Nanobody edits against a fungal thioesterase

Target, a thioesterase from leotiomyceta: MVEHGVLWAEHQDPYGHVMHTQFMHFLGACFYRVMESYDEYLSKEECDGMIQATTVIPAVRKYELSIRKPVTYPDAVIAAFRQDYIEPTRNNGTTVLFSLKQQTIVAEVKGSTTYMDIKTARPVDIRTLGGRWPILYEAFTQKSERANALKDKWEKEHPKPTREAVSKI

Starting nanobody (VHH): QVQLVESGGGLVQAGGSLRLSCAASGSISRSSTWGWYRQAPGKQRELVAAISSQGLTSYADSVKGRFTLSRDNAKNTVYLQMNSLKPEDTAVYYCNVDRRDSYWGQGTQVTVSS

A model of the two together, with the target as the first chain:
């Protein structure tokens, strides 16, 4: 998780709302924190090669940003990543932006990061990289299964309003 | 300051078994990843087996099905059970622990006679 303070002059558009480009700035910092957490599974050499971009790098290829609520000064926001599932060449996840003032998720980005081999500039199946990369793949598979189970349990206990109930507004 | 001590190496006939141990002295993060490497004379050091903090393992193709790596977090120790040993398994075996810093043992000799 990464916390950001909302700055009046830096983050807001002329109408007093945080610009959509600033949502991606807040969410992007979370990506680097996720990359740093790879050291639980990878060796120091493997982590250094990834972080310094000398072997393989996770690269954002496509994302979908959904803004649910405007953000206005003063506020503070928390970006948090949830891994949805991992594939051999990419990691698929959702990063949410939570407003402390509003006490709710105000934005999310869904997307994938593709594991790119630096020397070939092509996607690589991380299970074939040898070393400890297969451990990371299996660990991320298990993490996404646990995260999805928790999400499903929470959604079952906190059902969303029906479309008819929402349309009365 | 972490020191790693390997034990359990020795001479064994082909088809035999050995169990290597690597114990850490000092404070080791429960999130640490452990590995066993080996180096035969004139060859590069290679990863033999690795185990994550949650017990997930990875093995070199040459040892899959014959070697089993396990860890005991309460004792800060990992064990490499080596079965069906072959002469080509002859090497110095090194224990490694990685998490922010990289720690290595002194190595233990494993010799497999034909």
């Amino acid at each position: 998780m990464v916390e950001h303070g909302v700055l009046w002059a830096e983050h807001q558009d002329p109408y007093g709302h945080v610009m959509h480009t600033q949502f991606m700035h807040f969410l992007g910092a979370c990506f680097y924190r996720v990359m740093e957490s790879y050291d639980e599974y990878l060796s120091k050499e493997e982590c250094d090669g990834m972080i310094q971009a000398t072997t393989v790098i996770p690269a954002v290829r496509k994302y979908e940003l959904s803004i649910r609520k405007p953000v206005t000064y003063p506020d503070a926001v928390i970006a948090a990543f949830r891994q949805d599932y991992i594939e051999p060449t990419r990691n698929n996840g959702t990063t949410v932006l939570f407003s402390l003032k509003q006490q709710t998720i105000v934005a999310e980005v869904k997307g994938s990061t593709t594991y790119m081999d630096i020397k070939t500039a092509r996607p690589v199946d991380i299970r074939t990289l040898g070393g400890r990369w297969p451990i990371l793949y299996e660990a991320f598979t298990q993490k996404s299964e646990r995260a999805n189970a928790l999400k499903d349990k929470w959604e079952k206990e906190h059902p969303k309003p029906t479309r008819e109930a929402v349309s009365k507004i | 300051q972490v020191q790693l001590v390997e034990s359990g190496g020795g001479l064994v006939q082909a088809g035999g078994s050995l169990r290597l141990s690597c114990a850490a002295s000092g404070s080791i993060s429960r999130s640490s990843t452990w590995g066993w490497y080996r180096q035969a004379p004139g060859k590069q050091r290679e990863l033999v087996a690795a185990i994550s903090s949650q017990g997930l393992t990875s093995y070199a193709d040459s040892v899959k099905g014959r070697f089993t790596l396990s860890r005991d977090n309460a004792k800060n120790t990992v064990y490499l059970q080596m079965n069906s040993l072959k002469p080509e398994d002859t090497a110095v075996y090194y224990c490694n622990v990685d998490r922010r810093d990289s720690y290595w043992g002194q190595g233990t000799q494993v010799t497999v006679s034909s």

The site spans two mostly helical stretches of the target. One runs from the acidic pair Asp39 and Glu40 to Lys44, and the other includes Gly131, Arg132, Ile135 and Ala139. The starting binder reaches them with all three CDR loops and framework residue Leu47. Residues are numbered sequentially along each chain, not by an antibody scheme.

All structures and effects on binding are computed, not measured. Each variant is made from, and compared with, the best design so far, called the baseline.

1. Threonine 57 to glutamate, in CDR2, ranks worse than the starting design. The binder's Thr57 only grazes target Ile135, and the variant has no reliable pose in which to inspect new contacts. A charge beside that hydrophobic side chain may be unwelcome, or the loop may depend on threonine for its shape. The edit is dropped.

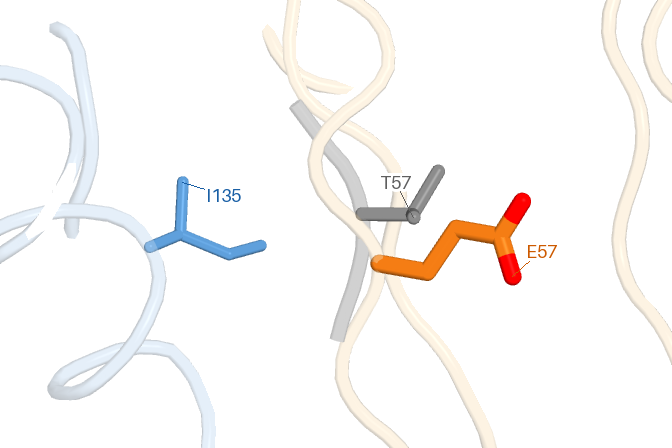
Threonine 57 to glutamate beside target Ile135, with the old side chain in gray, the new one in orange and the target's residues in blue. Only one of the repeated predictions is pictured each time, with dashes for its possible hydrogen bonds; the description keeps to bonds found in a majority of the models.

2. Glutamine 54 to leucine, in CDR2, is predicted to weaken binding. The binder's Gln54 hydrogen-bonds to target Glu40, whereas the leucine variant cannot be placed with confidence. Leucine is similar in size but has no polar group, so losing a hydrogen-bonding tip is a plausible cause. Glutamine stays.

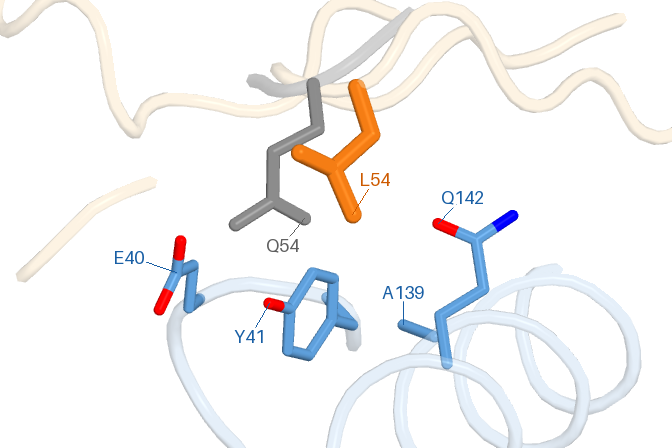
Glutamine 54 to leucine, with target Glu40, Tyr41, Ala139 and Gln142.

3. Serine 53 to valine in CDR2, together with asparagine 96 to aspartate in CDR3, gives a poorer predicted binder. In the baseline, the serine hydrogen-bonds to target Glu40 and the asparagine to target Arg132. The variant has no dependable pose. Valine lacks serine's hydroxyl, while aspartate could in principle pair with arginine, but their effects cannot be separated. Neither edit is kept.

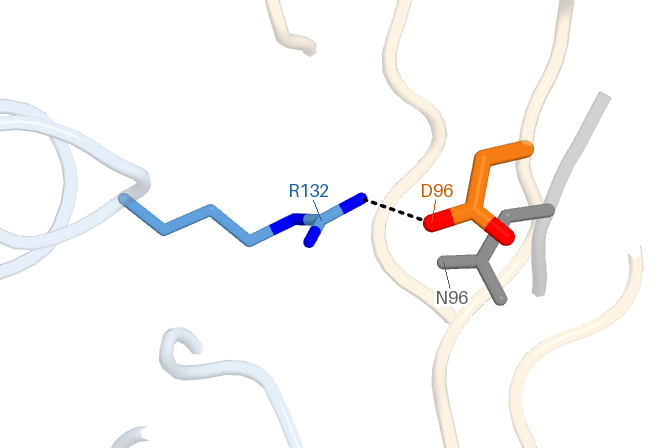
Asparagine 96 to aspartate beside target Arg132.

4. Serine 31 to arginine, in CDR1, is predicted to strengthen binding greatly. The short serine hardly reaches target Glu40, whereas arginine lies against it and forms a salt bridge. Greater reach and a complementary charge probably explain the gain, since they turn a marginal contact into a close ion pair. This variant becomes the baseline.

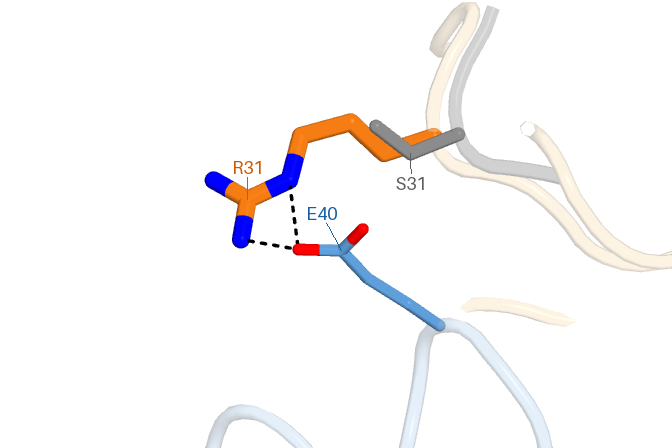
Serine 31 to arginine beside target Glu40.

5. Threonine 57 to glycine, in CDR2, ranks worse. Both residues make only glancing contact with target Ile135, so the contacts do not explain the result. Since glutamate also fares worse here, threonine's branched side chain may help hold the local backbone in shape. The baseline is unchanged.

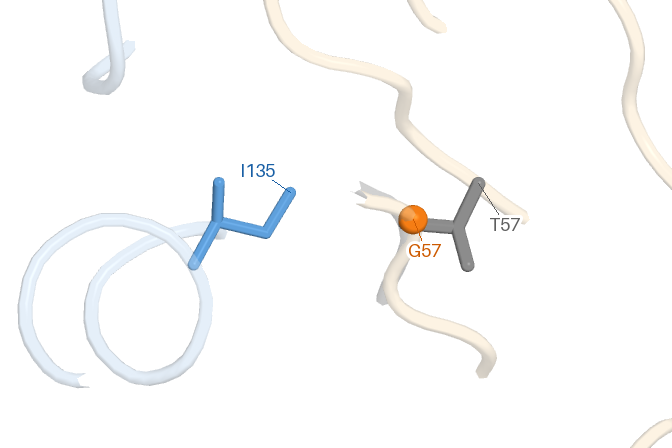
Threonine 57 to glycine beside target Ile135.

6. Arginine 31 to phenylalanine and threonine 33 to methionine, both in CDR1, make a much poorer predicted binder. Phenylalanine gives up the salt bridge to target Glu40 and scarcely meets that residue. Methionine trades the baseline threonine's hydrogen bond to target Arg132 for packing against target Glu40, Tyr41 and Arg132, and binder Arg99 also gains contact with that glutamate. The added packing apparently cannot replace the polar contacts, though neither edit can be blamed alone. Both are dropped.

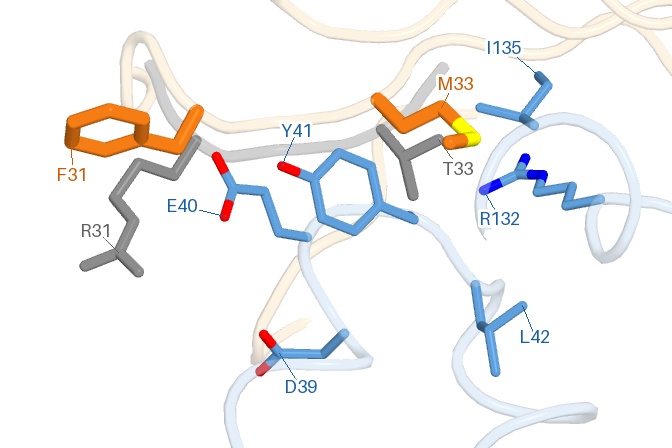
Arginine 31 to phenylalanine and threonine 33 to methionine, with target residues including Glu40, Tyr41 and Arg132.

7. Glycine 35 to alanine in CDR1, with serine 58 to asparagine in CDR2, gives a better predicted binder. Binder position 35 only brushes target Arg132 before and after. The baseline's Ser58 rests against target Ile135, and asparagine keeps that contact while reaching target Pro134 and hydrogen-bonding to the backbone of target Gly131. Elsewhere, binder Thr33 gains hydrogen bonds to the backbone of target Glu40 and now bonds to target Arg132 through its own backbone instead of its side chain. Binder Ala50 loses contact with that arginine. The fuller hydrogen-bond network may account for the gain, but the credit belongs to the pair. Both edits enter the baseline.

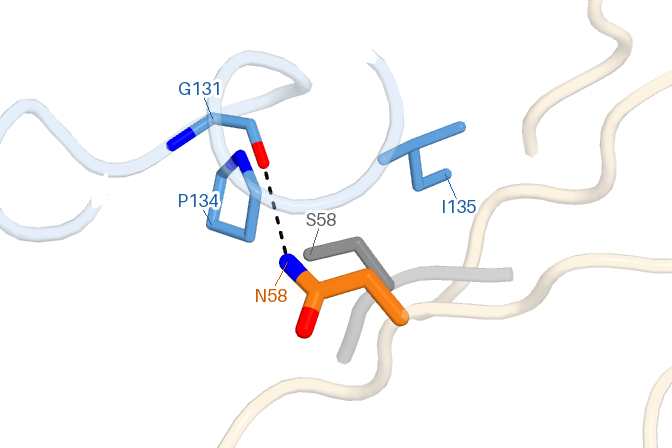
Serine 58 to asparagine, with target Gly131, Pro134 and Ile135.

8. Aspartate 98 to glutamate, in CDR3, is predicted to weaken binding. Aspartate lies against target Ser43 and Lys44 and hydrogen-bonds to the lysine's backbone. Glutamate keeps the bond and the serine contact, but neither it nor binder Ser102 now packs against the lysine. Binder Thr33 also loses contact with target Tyr41 and exchanges its backbone bond to target Arg132 for packing. With the charge unchanged, the extra methylene probably disturbs a close fit. Aspartate stays.

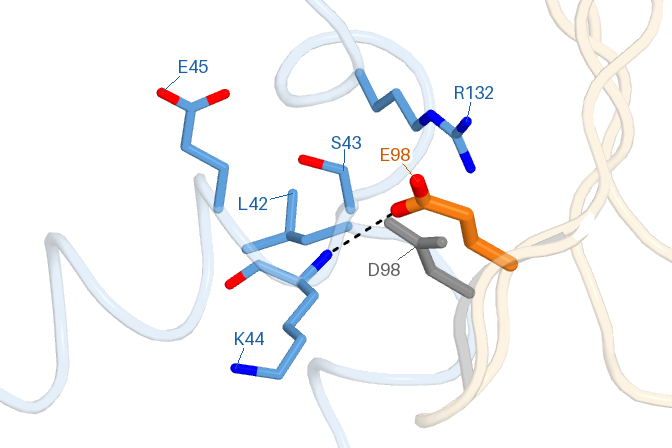
Aspartate 98 to glutamate, with target residues including Ser43, Lys44 and Arg132.

9. Glutamine 54 to methionine, in CDR2, ranks worse. In the current baseline, the glutamine both rests on and hydrogen-bonds to target Tyr41. Methionine spreads over target Tyr41, Ala139, Gln142 and Lys143 but makes no hydrogen bond. Together with the leucine result, this suggests that a polar tip is worth more here than broader nonpolar contact. The edit is not kept.

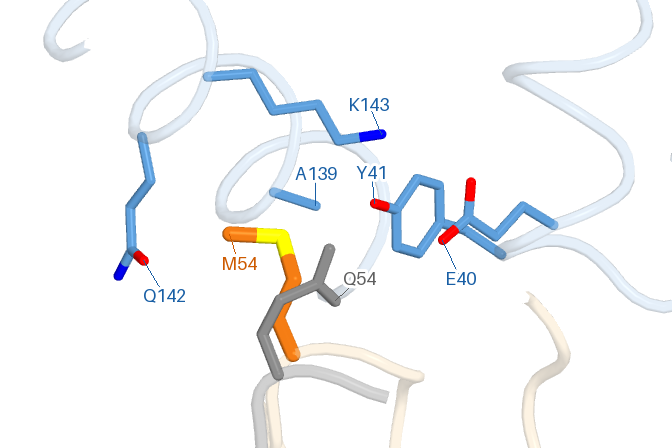
Glutamine 54 to methionine, with target Glu40, Tyr41, Ala139, Gln142 and Lys143.

10. With leucine 56 to tyrosine, in CDR2, the nanobody is predicted to bind far worse. Leucine sits on the target helix at Glu138, Ala139 and Gln142. Tyrosine lies further along it, against target Ala139, Gln142, Lys143 and Arg146. The binder picks up some contacts elsewhere, including with target Ile135, but its Arg31 loses the salt bridge to target Glu40 and its Thr33 leaves target Tyr41. The bulky ring seems to shift the binder at the expense of CDR1. Leucine stays.

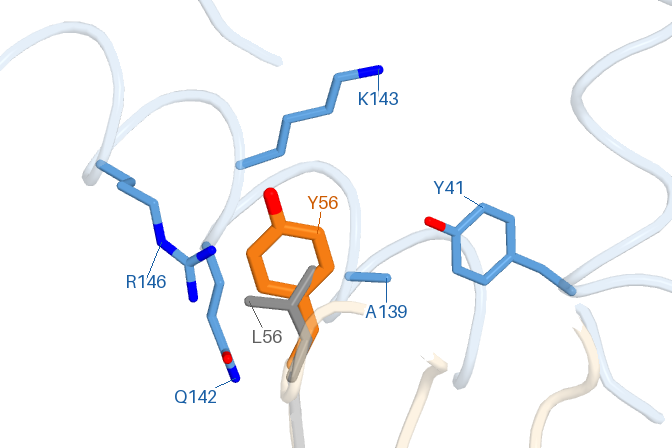
Leucine 56 to tyrosine, with the old binder laid onto the new pose beside target Tyr41, Ala139, Gln142, Lys143 and Arg146.

11. Serine 52 to isoleucine and asparagine 58 to isoleucine, both in CDR2, together rank far worse. In the baseline, the serine sits against target Tyr41, while the asparagine bonds to the backbone of target Gly131 and touches target Pro134 and Ile135. No trustworthy pose emerges for the variant. Crowding at the tyrosine and loss of the hydrogen bond are both possible causes. Neither edit is carried forward.

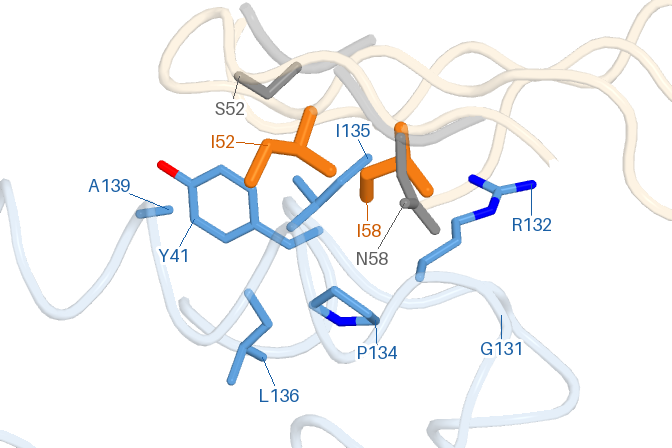
Serine 52 to isoleucine and asparagine 58 to isoleucine, with the variant laid onto the earlier pose near target residues including Tyr41, Gly131, Pro134 and Ile135.

12. Arginine 99 to valine, in CDR3, is predicted to weaken binding sharply. Arginine lies across target Asp39 and Glu40 and forms a salt bridge with the aspartate. Valine makes no lasting contact with the target, and binder Ser102 loses its contact with target Lys44. A short, neutral side chain probably lacks both the reach and the charge to engage this acidic patch. The baseline stands.

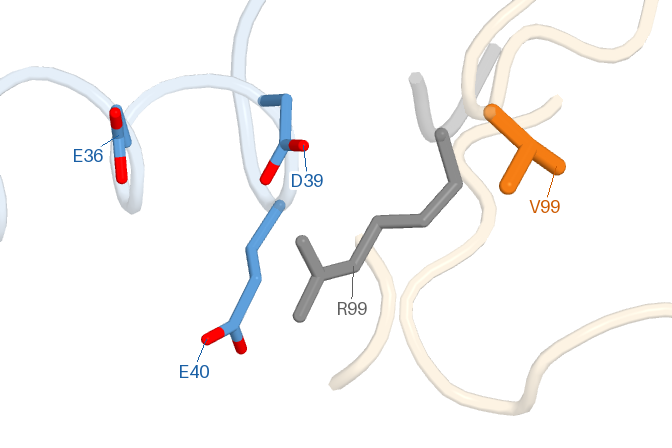
Arginine 99 to valine, with target Glu36, Asp39 and Glu40.

13. Arginine 99 to aspartate gives a poorer predicted binder. Like valine, aspartate loses the salt bridge to target Asp39 and finds no stable partner on the target. Here, however, binder Arg31 picks up a salt bridge to that residue, while binder Thr33 trades its backbone-mediated bonds for packing against target Glu40 and a side-chain bond to target Arg132. The substitute salt bridge may explain why reversing the charge costs less than valine does. Arginine stays.

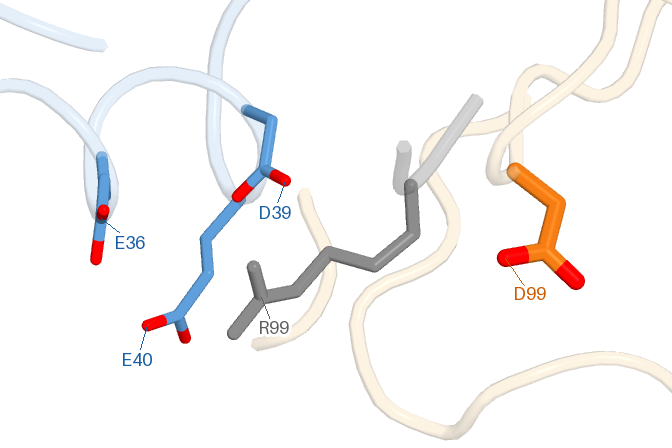
Arginine 99 to aspartate, with target Glu36, Asp39 and Glu40.

14. Leucine 56 to aspartate, in CDR2, ranks far worse. Leucine covers target Glu138, Ala139 and Gln142, whereas the variant cannot be positioned reliably. Aspartate would remove nonpolar surface and put a negative charge near the target's glutamate. Alongside the tyrosine result, this points to a position suited to a medium-sized hydrophobic side chain. The edit is dropped.

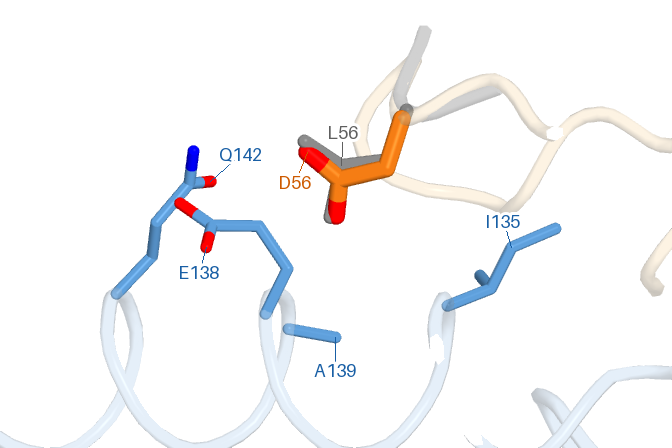
Leucine 56 to aspartate, with the variant laid onto the earlier pose beside target Ile135, Glu138, Ala139 and Gln142.

15. Asparagine 58 to isoleucine in CDR2, with asparagine 96 to serine in CDR3, makes a much poorer predicted binder. Isoleucine touches target Ile135 and Glu138 but loses the bond to target Gly131 and the contact with target Pro134. Serine preserves the hydrogen bond to target Arg132. Packing is also lost between binder Gln54 and target Tyr41, and between binder Arg99 and target Asp39 and Glu40. Both variants carrying Ile58 fall far behind, which casts suspicion on it, although it is never tested alone. Both edits are discarded.

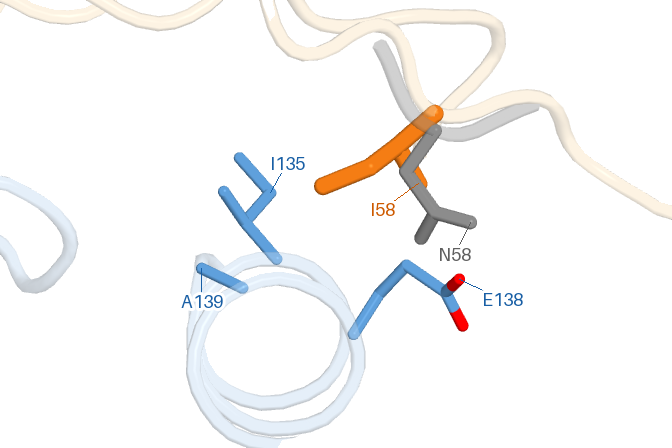
Asparagine 58 to isoleucine, with the old binder laid onto the new pose beside target Ile135, Glu138 and Ala139.

16. Glutamine 54 to glutamate, in CDR2, is predicted to strengthen binding. Glutamate has nearly the same shape and keeps both the packing and the hydrogen bond with target Tyr41, though it brings a like charge close to target Glu40. Binder Ser53 loses its bond to target Glu40, while the backbone of binder Arg100 gains one to target Asp39. A carboxylate may accept the tyrosine's hydrogen bond more strongly than an amide does, but these mixed changes do not settle the cause. This variant becomes the baseline.

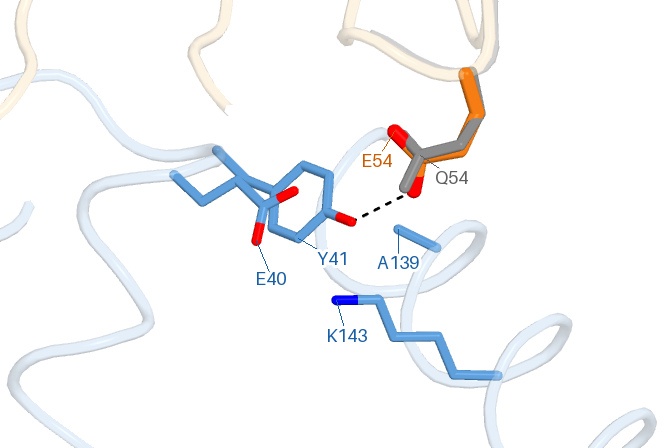
Glutamine 54 to glutamate, with target Glu40, Tyr41, Ala139 and Lys143.

17. Arginine 100 to tyrosine, in CDR3, ranks about the same. Arginine hydrogen-bonds to target Asp39 through its backbone, and tyrosine only skims that residue. Neither side chain does much at the interface, which may explain why the exchange matters little. The baseline keeps arginine.

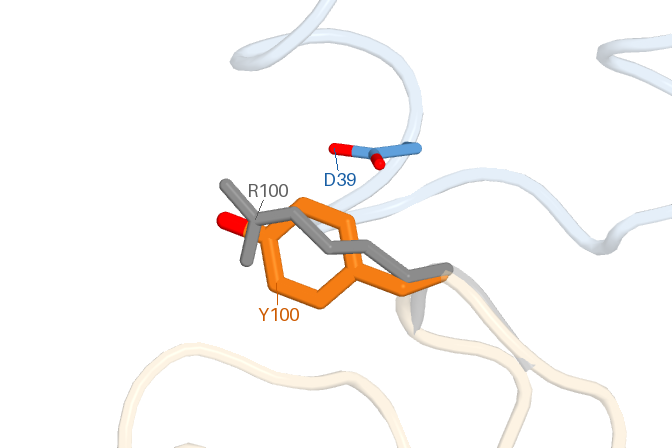
Arginine 100 to tyrosine beside target Asp39.

The best design overall is variant 16, which carries serine 31 to arginine, glycine 35 to alanine, glutamine 54 to glutamate and serine 58 to asparagine. It is predicted to bind far better than the starting nanobody, and its interface is modelled with moderate confidence.

Final nanobody: QVQLVESGGGLVQAGGSLRLSCAASGSISRRSTWAWYRQAPGKQRELVAAISSEGLTNYADSVKGRFTLSRDNAKNTVYLQMNSLKPEDTAVYYCNVDRRDSYWGQGTQVTVSS

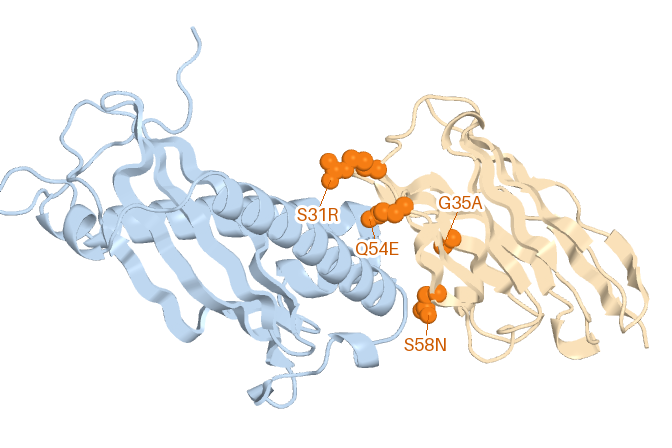
The whole final complex, with the target in pale blue, the binder in pale orange and the side chains that differ from the start as orange spheres.

Against this target, the predictions favor long, positive side chains facing the acidic pair, with binder Arg31 on target Glu40 and binder Arg99 on target Asp39. In CDR2, they favor a polar partner for target Tyr41 at binder position 54, where glutamate leads glutamine and both outrank leucine and methionine. At binder position 56, leucine suits the helix around target Ala139 much better than an aromatic ring or an acid does. Binder Asn58, which bonds to the backbone of target Gly131, is also favored, though its gain is seen only together with binder Ala35.

The predictions also favor keeping the binder's Thr57 and its short Asp98, which fits against target Ser43 and Lys44. Binder Thr33, Tyr37 and Asn96 hydrogen-bond to target Arg132 in the final model, but none is tested alone. Binder position 100 tolerates tyrosine. The edits to avoid are those that remove either salt-bridging arginine, add bulk at binder position 56 or 98, or trade a hydrogen bond for hydrophobic contact, even when the new side chain touches more of the target.